Tuning a minibinder against a CCL2-like lectin domain

The chemical problem at this site is how to fit a surface that mixes hydrophobic side chains with the polar backbone of several loops. Covering hydrocarbon is generally favorable, but any amide buried along the way needs a new hydrogen-bond partner. The target is a CCL2-like lectin domain-containing protein from Sphaerobolus stellatus, possibly just one domain of it, and the binder is a 65-residue minibinder. All structures and binding outcomes here are computed, and none comes from an experiment.

Target sequence: MQFLYIFTAFLLAPQVSFSLVTSPADGHYAILNAIISPQGSPVAITFNGNGNAAIVTPFIPGALNQTWTLTSASATTQTVHSTLNGLEVQPATGGDFIIVATPAGNAWTITTGTYTLIQNTRNTTSVGVAASTSGETVTIISGSGTSRERWVLLPV

Starting binder: MEIEDNKYYVKLPRDGYIYAEAEEEDDDLIVTITYFKGNNSYRFSFILEKDITIEEFIEWFLKQI

This is the structural model for those sequences.
């Protein structure tokens, strides 16, 4: 049994600050909702057609419609594009949800700490879902830090 | 998987390992995973609704990476 030896090696290894809030590295990610429900697979942000609201669906490793490219737009913001087709994640006009549509340079404040938050740069709202359940629309909600607005960026 | 006092450690088949720690919050279990691979480290936090065991979740997570 190696658990004590392994724990010692872990304690000596990282210089990562677990309390700091940072922007994620540019790259390709699946974006999973942090809530794991007993009746379903974890859900990931999913491309649902050009100009349509994004939804969450069960995470499938390697699925291109669940792969997103984060690219620095400024020191503190990043654009988010479907890796499948290059369409851009944007706030919907006249609604409280996100769409995936023709790129317009829409940047987000994306921060990782205990959880990943994806925040609108124009106000304090955040990307979230009403429930961590397949088919739910990806929404823009009050940036209060509730569990439904918490995400996990899984590098792919 | 090696387990001690709500702390979980897994040596990965490829280069790397994960360290997971669980904390209760109301009826939910907050699992924080630190994933080390090469010179990189990643931290993920998940909220497990009740009736999901940590062992089941870690086994699922290992299949994703």
């Amino acid at each position: 049994m190696q658990f004590l030896y392994i724990f010692t090696a872990f304690l000596l290894a990282p210089q990562v600050s677990f309390s700091l809030v940072t922007s994620p590295a540019d790259g390709h990610y699946a974006i999973l909702n942090a809530i794991i429900s007993p009746q379903g697979s974890p859900v990931a942000i999913t491309f649902n057609g050009n100009g349509n609201a994004a939804i969450v669906t069960p995470f499938i490793p390697g699925a291109l419609n669940q792969t997103w490219t984060l690219t620095s737009a400024s020191a503190t913001t990043q654009t988010v594009h479907s890796t499948l087709n290059g369409l851009e994640v944007q706030p919907a006009t006249g609604g409280d949800f996100i769409i995936v549509a023709t790129p317009a340079g829409n940047a987000w404040t994306i921060t990782t700490g205990t959880y990943t938050l994806i925040q609108n740069t124009r106000n304090t709202t955040s990307v979230g879902v009403a429930a961590s359940t397949s088919g739910e629309t990806v929404t823009i909600i009050s940036g209060s830090g509730t569990s439904r607005e918490r995400w996990v960026l899984l590098p792919v | 998987m090696e387990i001690e006092d709500n702390k979980y450690y897994v040596k990965l088949p490829r280069d790397g390992y994960i360290y997971a720690e669980a904390e209760e919050e109301d009826d939910d279990l907050i699992v924080t995973i630190t994933y080390f691979k090469g010179n990189n480290s990643y931290r993920f936090s998940f909220i497990l609704e009740k009736d999901i065991t940590i062992e089941e979740f870690i086994e699922w997570f290992l299949k994703q990476i």

In the starting model, the binder's fourth strand and the following loop run along target residues A34 to P38, while its helix reaches target L32, I36, P42 and F59. Each step makes two substitutions in the running best, so an outcome belongs to the pair.

Step 1 makes I47M and E49N. Binder I47, in strand 4, forms backbone hydrogen bonds with target A34 and I36 and lies against I35 and S147. Binder E49, in the next loop, pairs its backbone with target I36, touches I35 and hydrogen-bonds to S37. The pair is predicted to be detrimental to binding relative to the starting design, and is dropped. The mutant cannot be placed reliably on the target. Perhaps losing a strand-favoring isoleucine, or shortening residue 49, unsettles the backbone pairing.

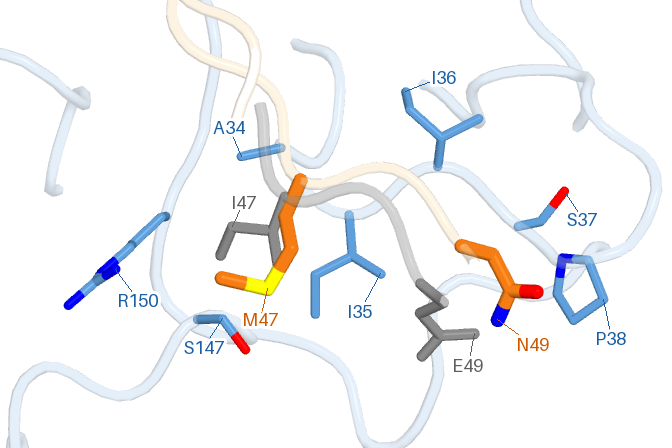
I47M and E49N near target A34 to P38, with old side chains in gray, new ones in orange and target residues in blue. Dashes in these pictures mark polar contacts in a single prediction; the text counts only contacts that most of the models share.

Step 2 makes R43E and S45K, both in strand 4. Binder R43 only grazes target F18, while binder S45 hydrogen-bonds to the backbone of target T114 and rests on Y115. In the model, this mutant should bind more avidly than the running best, and both substitutions are carried forward. Binder E43 remains peripheral, and K45 gives up the hydrogen bond to lie against target T114 and Y115 as the binder shifts. Lysine's long methylene chain may cover this patch better than serine, although the charge reversal at 43 could also contribute.

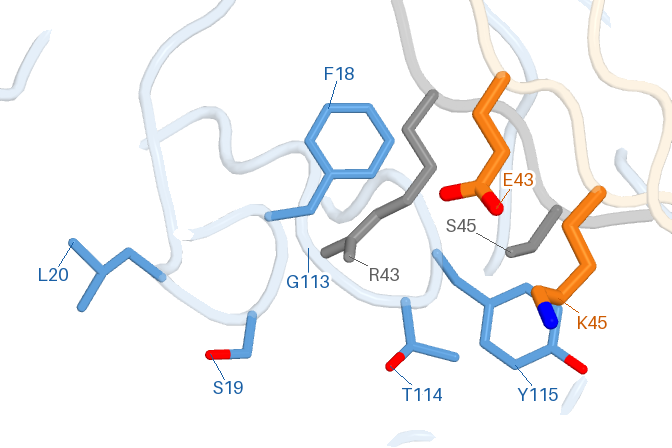
S45K and R43E, with target F18 to L20 and G113 to Y115.

Step 3 makes F44E and K50Q. Binder F44, in strand 4, covers target V152, L154 and P155, while the binder's loop residue K50 brushes target P38. The substitutions reduce predicted affinity and are discarded. Binder E44 keeps only target V152, Q50 stays marginal, and a shift brings binder E49 onto target P38. The likely cost is replacing an aromatic ring with a carboxylate on a nonpolar patch.

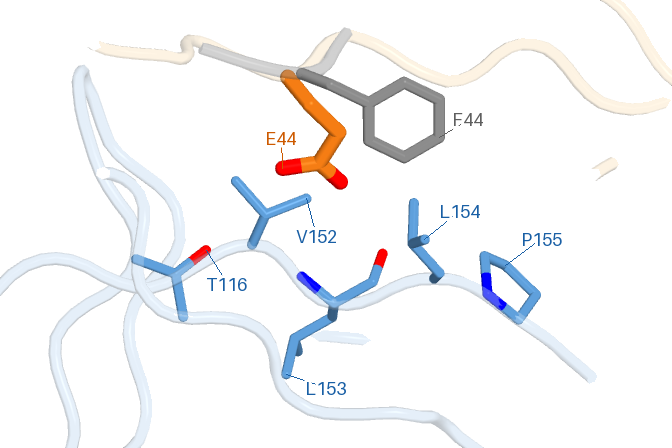
F44E beside target V152, L154 and P155.

Step 4 makes I52P and W60V. The binder's loop residue I52 touches target I36, S37 and P38, and its helix residue W60 now spans target L32, P42 and F59. The modelled interface is plausibly about as stable as before, so the running best stands. Binder P52 meets target I36, P38 and G40, and binder V60 meets target G40 and S41. Binder F46 gains target L32 and A34, and binder D51 gains target P38, but binder E49 loses its backbone bond. Gains and losses may roughly cancel in this rearranged pose.

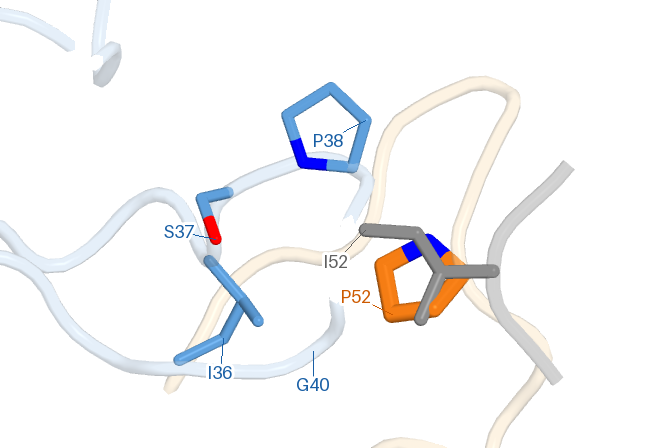
I52P with target I36, S37, P38 and G40.

Step 5 makes Y19H and E49D. Binder Y19, in strand 2, has no lasting contact with the target, while E49 has its hydrogen bonds to target I36 and S37. The prediction is that this pair is likely detrimental to binding, and it is not kept. Binder H19 stays out of contact, and D49 loses both bonds, touching only target P38 in a shifted pose. Aspartate keeps the charge but is one methylene shorter, which suggests that reach matters here.

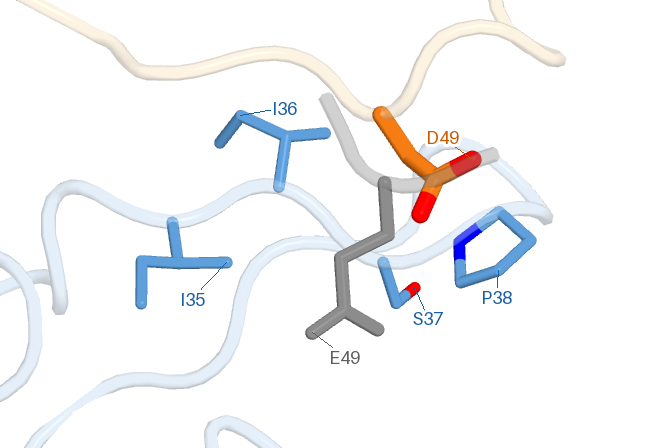
E49D alongside target I35 to P38.

Step 6 makes D28N and I52V. Binder D28, in strand 3, is off the interface, and I52 sits against target I36, S37 and P38. This mutant is expected to bind more avidly and becomes the running best. The binder moves, but V52 keeps the same three neighbors and N28 finds none. The contacts do not explain the gain, which could reflect a snugger fit for valine or the removal of a negative charge.

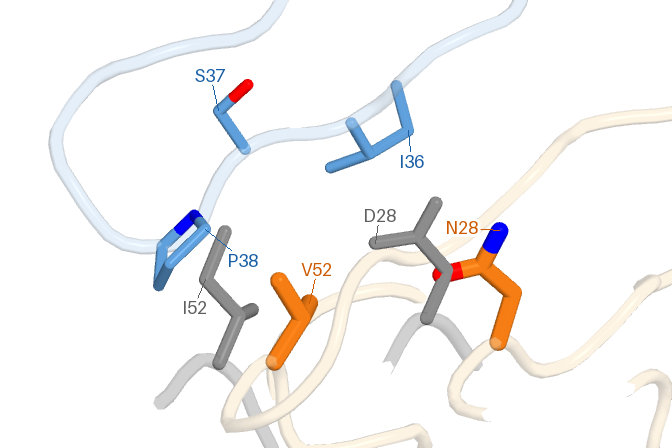
I52V and D28N, with target I36, S37 and P38.

Step 7 makes E4P and F57Y. Binder E4, in a loop near the N terminus, skims target F3, and binder F57 presses on target I36 from the helix. The substitutions sharply reduce predicted affinity and are dropped. No dependable bound arrangement emerges. Tyrosine's hydroxyl may be hard to accommodate in a hydrophobic spot, though proline could also disturb the start of the binder chain.

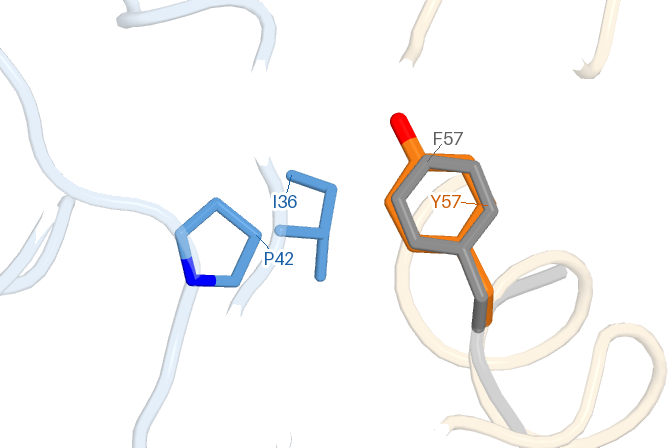
F57Y near target I36 and P42.

Step 8 makes K7F and V52Y. Binder K7, in strand 1, has no regular target partner, while V52 lies on target I36, S37 and P38. The computed interface is plausibly less stable, so neither is retained. Binder F7 makes no steady contact, and Y52 touches the same residues as valine. The contacts give no clear reason, but a large ring may suit this loop position less well than a compact side chain.

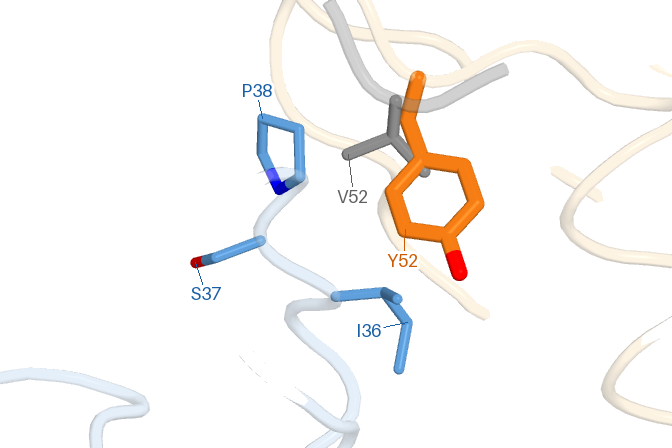
V52Y against target I36, S37 and P38.

Step 9 makes K45D and L48V in strand 4. Binder K45 lies along target T114 and Y115, and binder L48 contacts target I36. The pair is predicted to be strongly detrimental to binding and is discarded. Binder D45 only grazes its surroundings, while V48 still reaches target I36. As the pose changes, binder I47, V52 and W60 lose target Y115, I36 and F59 respectively, although binder D51 and W60 pick up other contacts. Aspartate is short and a poor strand former, so it probably cannot reproduce lysine's packing. The smaller residue at 48 may add to the loss.

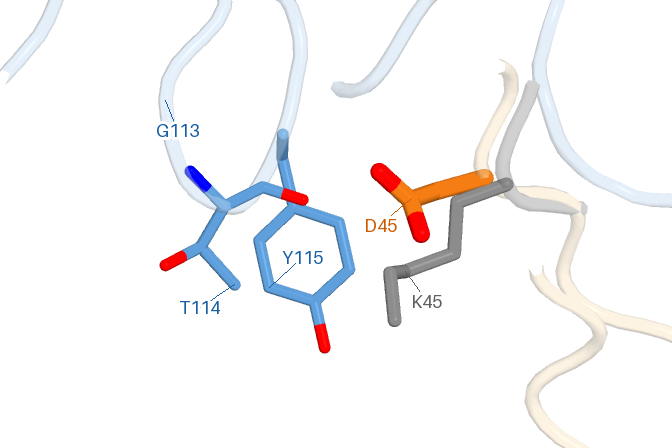
K45D beside target G113, T114 and Y115.

Step 10 makes I30V and F57M. Binder I30, in strand 3, just reaches target Y115, and binder F57 rests on target I36. By prediction, this mutant should bind less avidly than the running best, which stays in place. Both new residues keep those contacts, and a shift brings binder W60 onto target L32. Flexible methionine may fill the space less well than a flat, nonpolar ring, though the contacts alone do not show this.

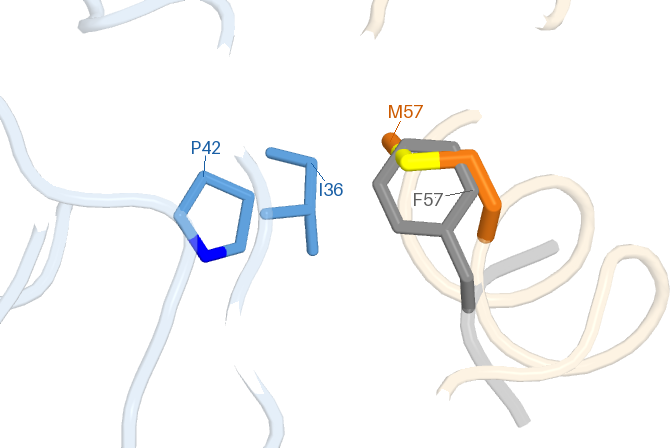
F57M with target I36 and P42.

Step 11 makes Y8L and K50P. Binder Y8, in strand 1, makes no sustained contact, and K50 is at the fringe of target P38. The substitutions are about neutral for predicted affinity and are not carried forward. Binder L8 and P50 are as uninvolved as the residues they replace, although the pose adjusts and binder E43 gains a hydrogen bond to target S19. An extra hydrogen bond need not pay, perhaps because it only replaces one to water.

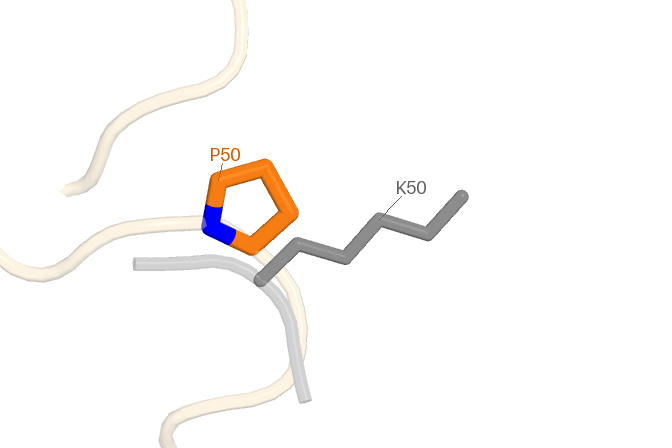
K50P, with no target residue near enough to be drawn.

Step 12 makes E4K and F46Q. Binder E4 has its glancing contact with target F3, while binder F46, in strand 4, bridges target I36 and V152. The modelled interface is plausibly far less stable, and the pair is dropped. There is no trustworthy pose to inspect. I suspect the polar amide placed between two hydrophobic target residues, although both pairs that alter binder E4 have left the pose uncertain, so that position cannot be cleared.

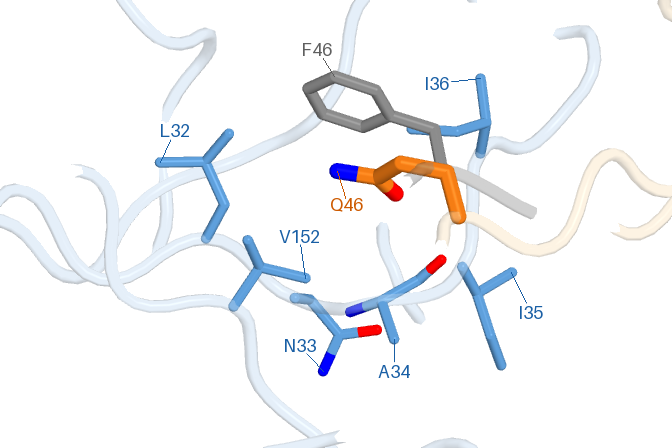
F46Q among target L32 to I36 and V152.

Step 13 makes L48I and W60F. Binder L48 touches target I36, and binder W60 at this point covers target P42 and F59. The calculation rates the pair as very detrimental to binding, so it is set aside. Binder I48 keeps its contact, but F60 reaches only target P42, and binder F44 slips off target P155. Ring size alone is a doubtful explanation, since the smaller valine is tolerated at 60 alongside I52P. A beta-branched residue at 48, shared with step 9, may be part of the trouble.

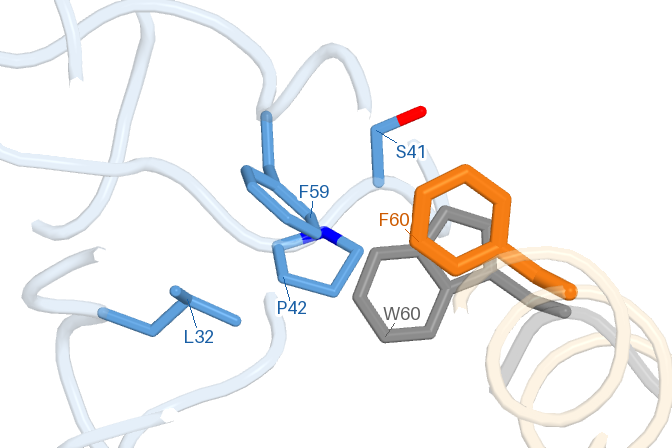
W60F near target L32, S41, P42 and F59.

Step 14 makes E2K and E49D. The binder's loop residue E2 has no steady partner, and E49 engages target I35, I36 and S37. This mutant is expected to bind much less avidly than the running best and is not kept. Binder D49 retains the backbone bond and touches target S37 and P38, but the hydrogen bond to S37 is gone. In the shifted pose, binder V52 loses target S37 and binder D51 gains target P38. Again the shorter acid seems unable to stand in for glutamate.

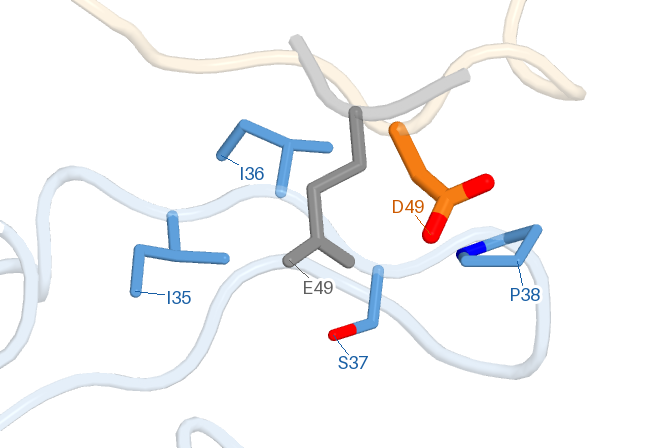
E49D with target I35, I36, S37 and P38.

Step 15 makes K7R and Y8V, at two positions in the binder's first strand that have no persistent target contact. The substitutions leave computed affinity about the same, and the running best is unchanged. Neither new side chain engages the target steadily, which probably explains the indifference.

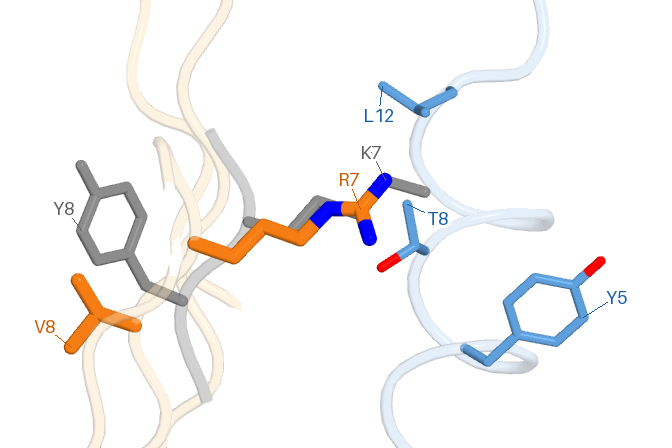
K7R and Y8V, with target Y5, T8 and L12.

Step 16 makes D15G and D51G. Binder D15, in strand 2, is out of contact, and the binder's loop residue D51 lightly brushes target P38. The predicted interface is plausibly more stable, and both glycines are carried forward. The pose shifts, but neither gains a contact, so the cause is unclear. Glycine at 51 might let the loop settle more comfortably, or shedding two negative charges might help.

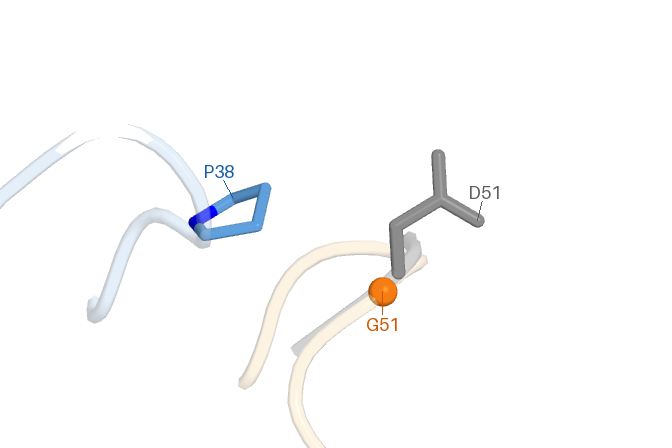
D51G next to target P38.

Step 17 makes E49D and Q64F. Binder E49 still hydrogen-bonds to target I36 and S37, and binder Q64, in the helix, leans on target F59. Relative to the running best, the pair is predicted to be highly detrimental to binding and is discarded. With the binder repositioned, F64 touches target F59, P61 and L154, while binder D49 keeps target I35 and the backbone bond but loses target S37. That missing hydrogen bond is common to all three E49D mutants and is the likeliest cause, though phenylalanine's broader contact is not necessarily helpful.

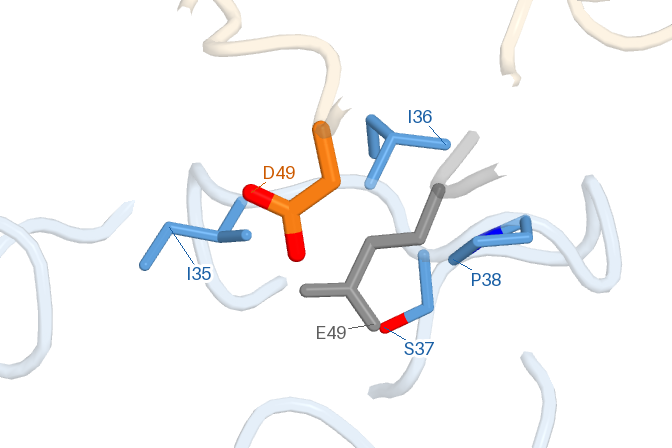
E49D beside the target loop from I35 to P38.

The overall best is the design from step 16, carrying D15G, D28N, R43E, S45K, D51G and I52V. It is predicted to bind far better than the starting design, and its interface is modelled with confidence.

Final binder: MEIEDNKYYVKLPRGGYIYAEAEEEDDNLIVTITYFKGNNSYEFKFILEKGVTIEEFIEWFLKQI

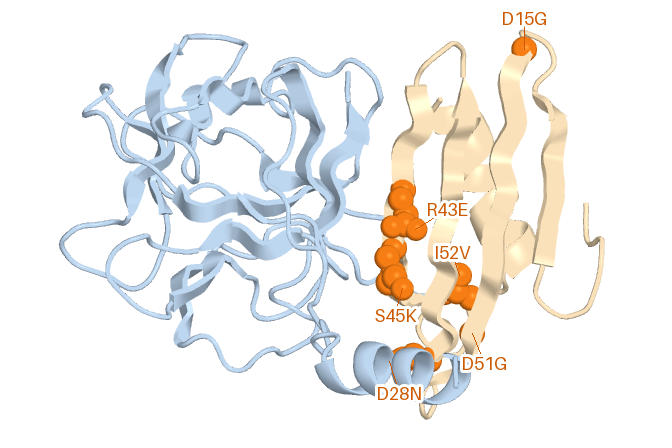
The whole final complex, with the target in pale blue, the binder in pale orange and side chains that differ from the start as orange spheres.

The predictions favor a binder that pairs its backbone with target A34 and I36, here through binder I47 and E49, and surrounds target I36 with the nonpolar side chains of binder F46, L48, V52 and F57. They favor glutamate at binder position 49, where it hydrogen-bonds to target S37, and phenylalanine at 44 over target V152, L154 and P155, with binder Y42 alongside. Lysine at binder position 45 appears to suit target T114 and Y115, and a compact residue suits 52. Binder W60 and Q64 cover the region around target P42 and F59, although the tryptophan is replaceable in one rearranged pose.

With the caveat that every substitution is tested in a pair, the predictions argue against shorter side chains at binder position 49, polar or charged ones at 44 and 46, aspartate at 45, beta-branching at 48, a bulky ring at 52, and tyrosine or methionine at 57.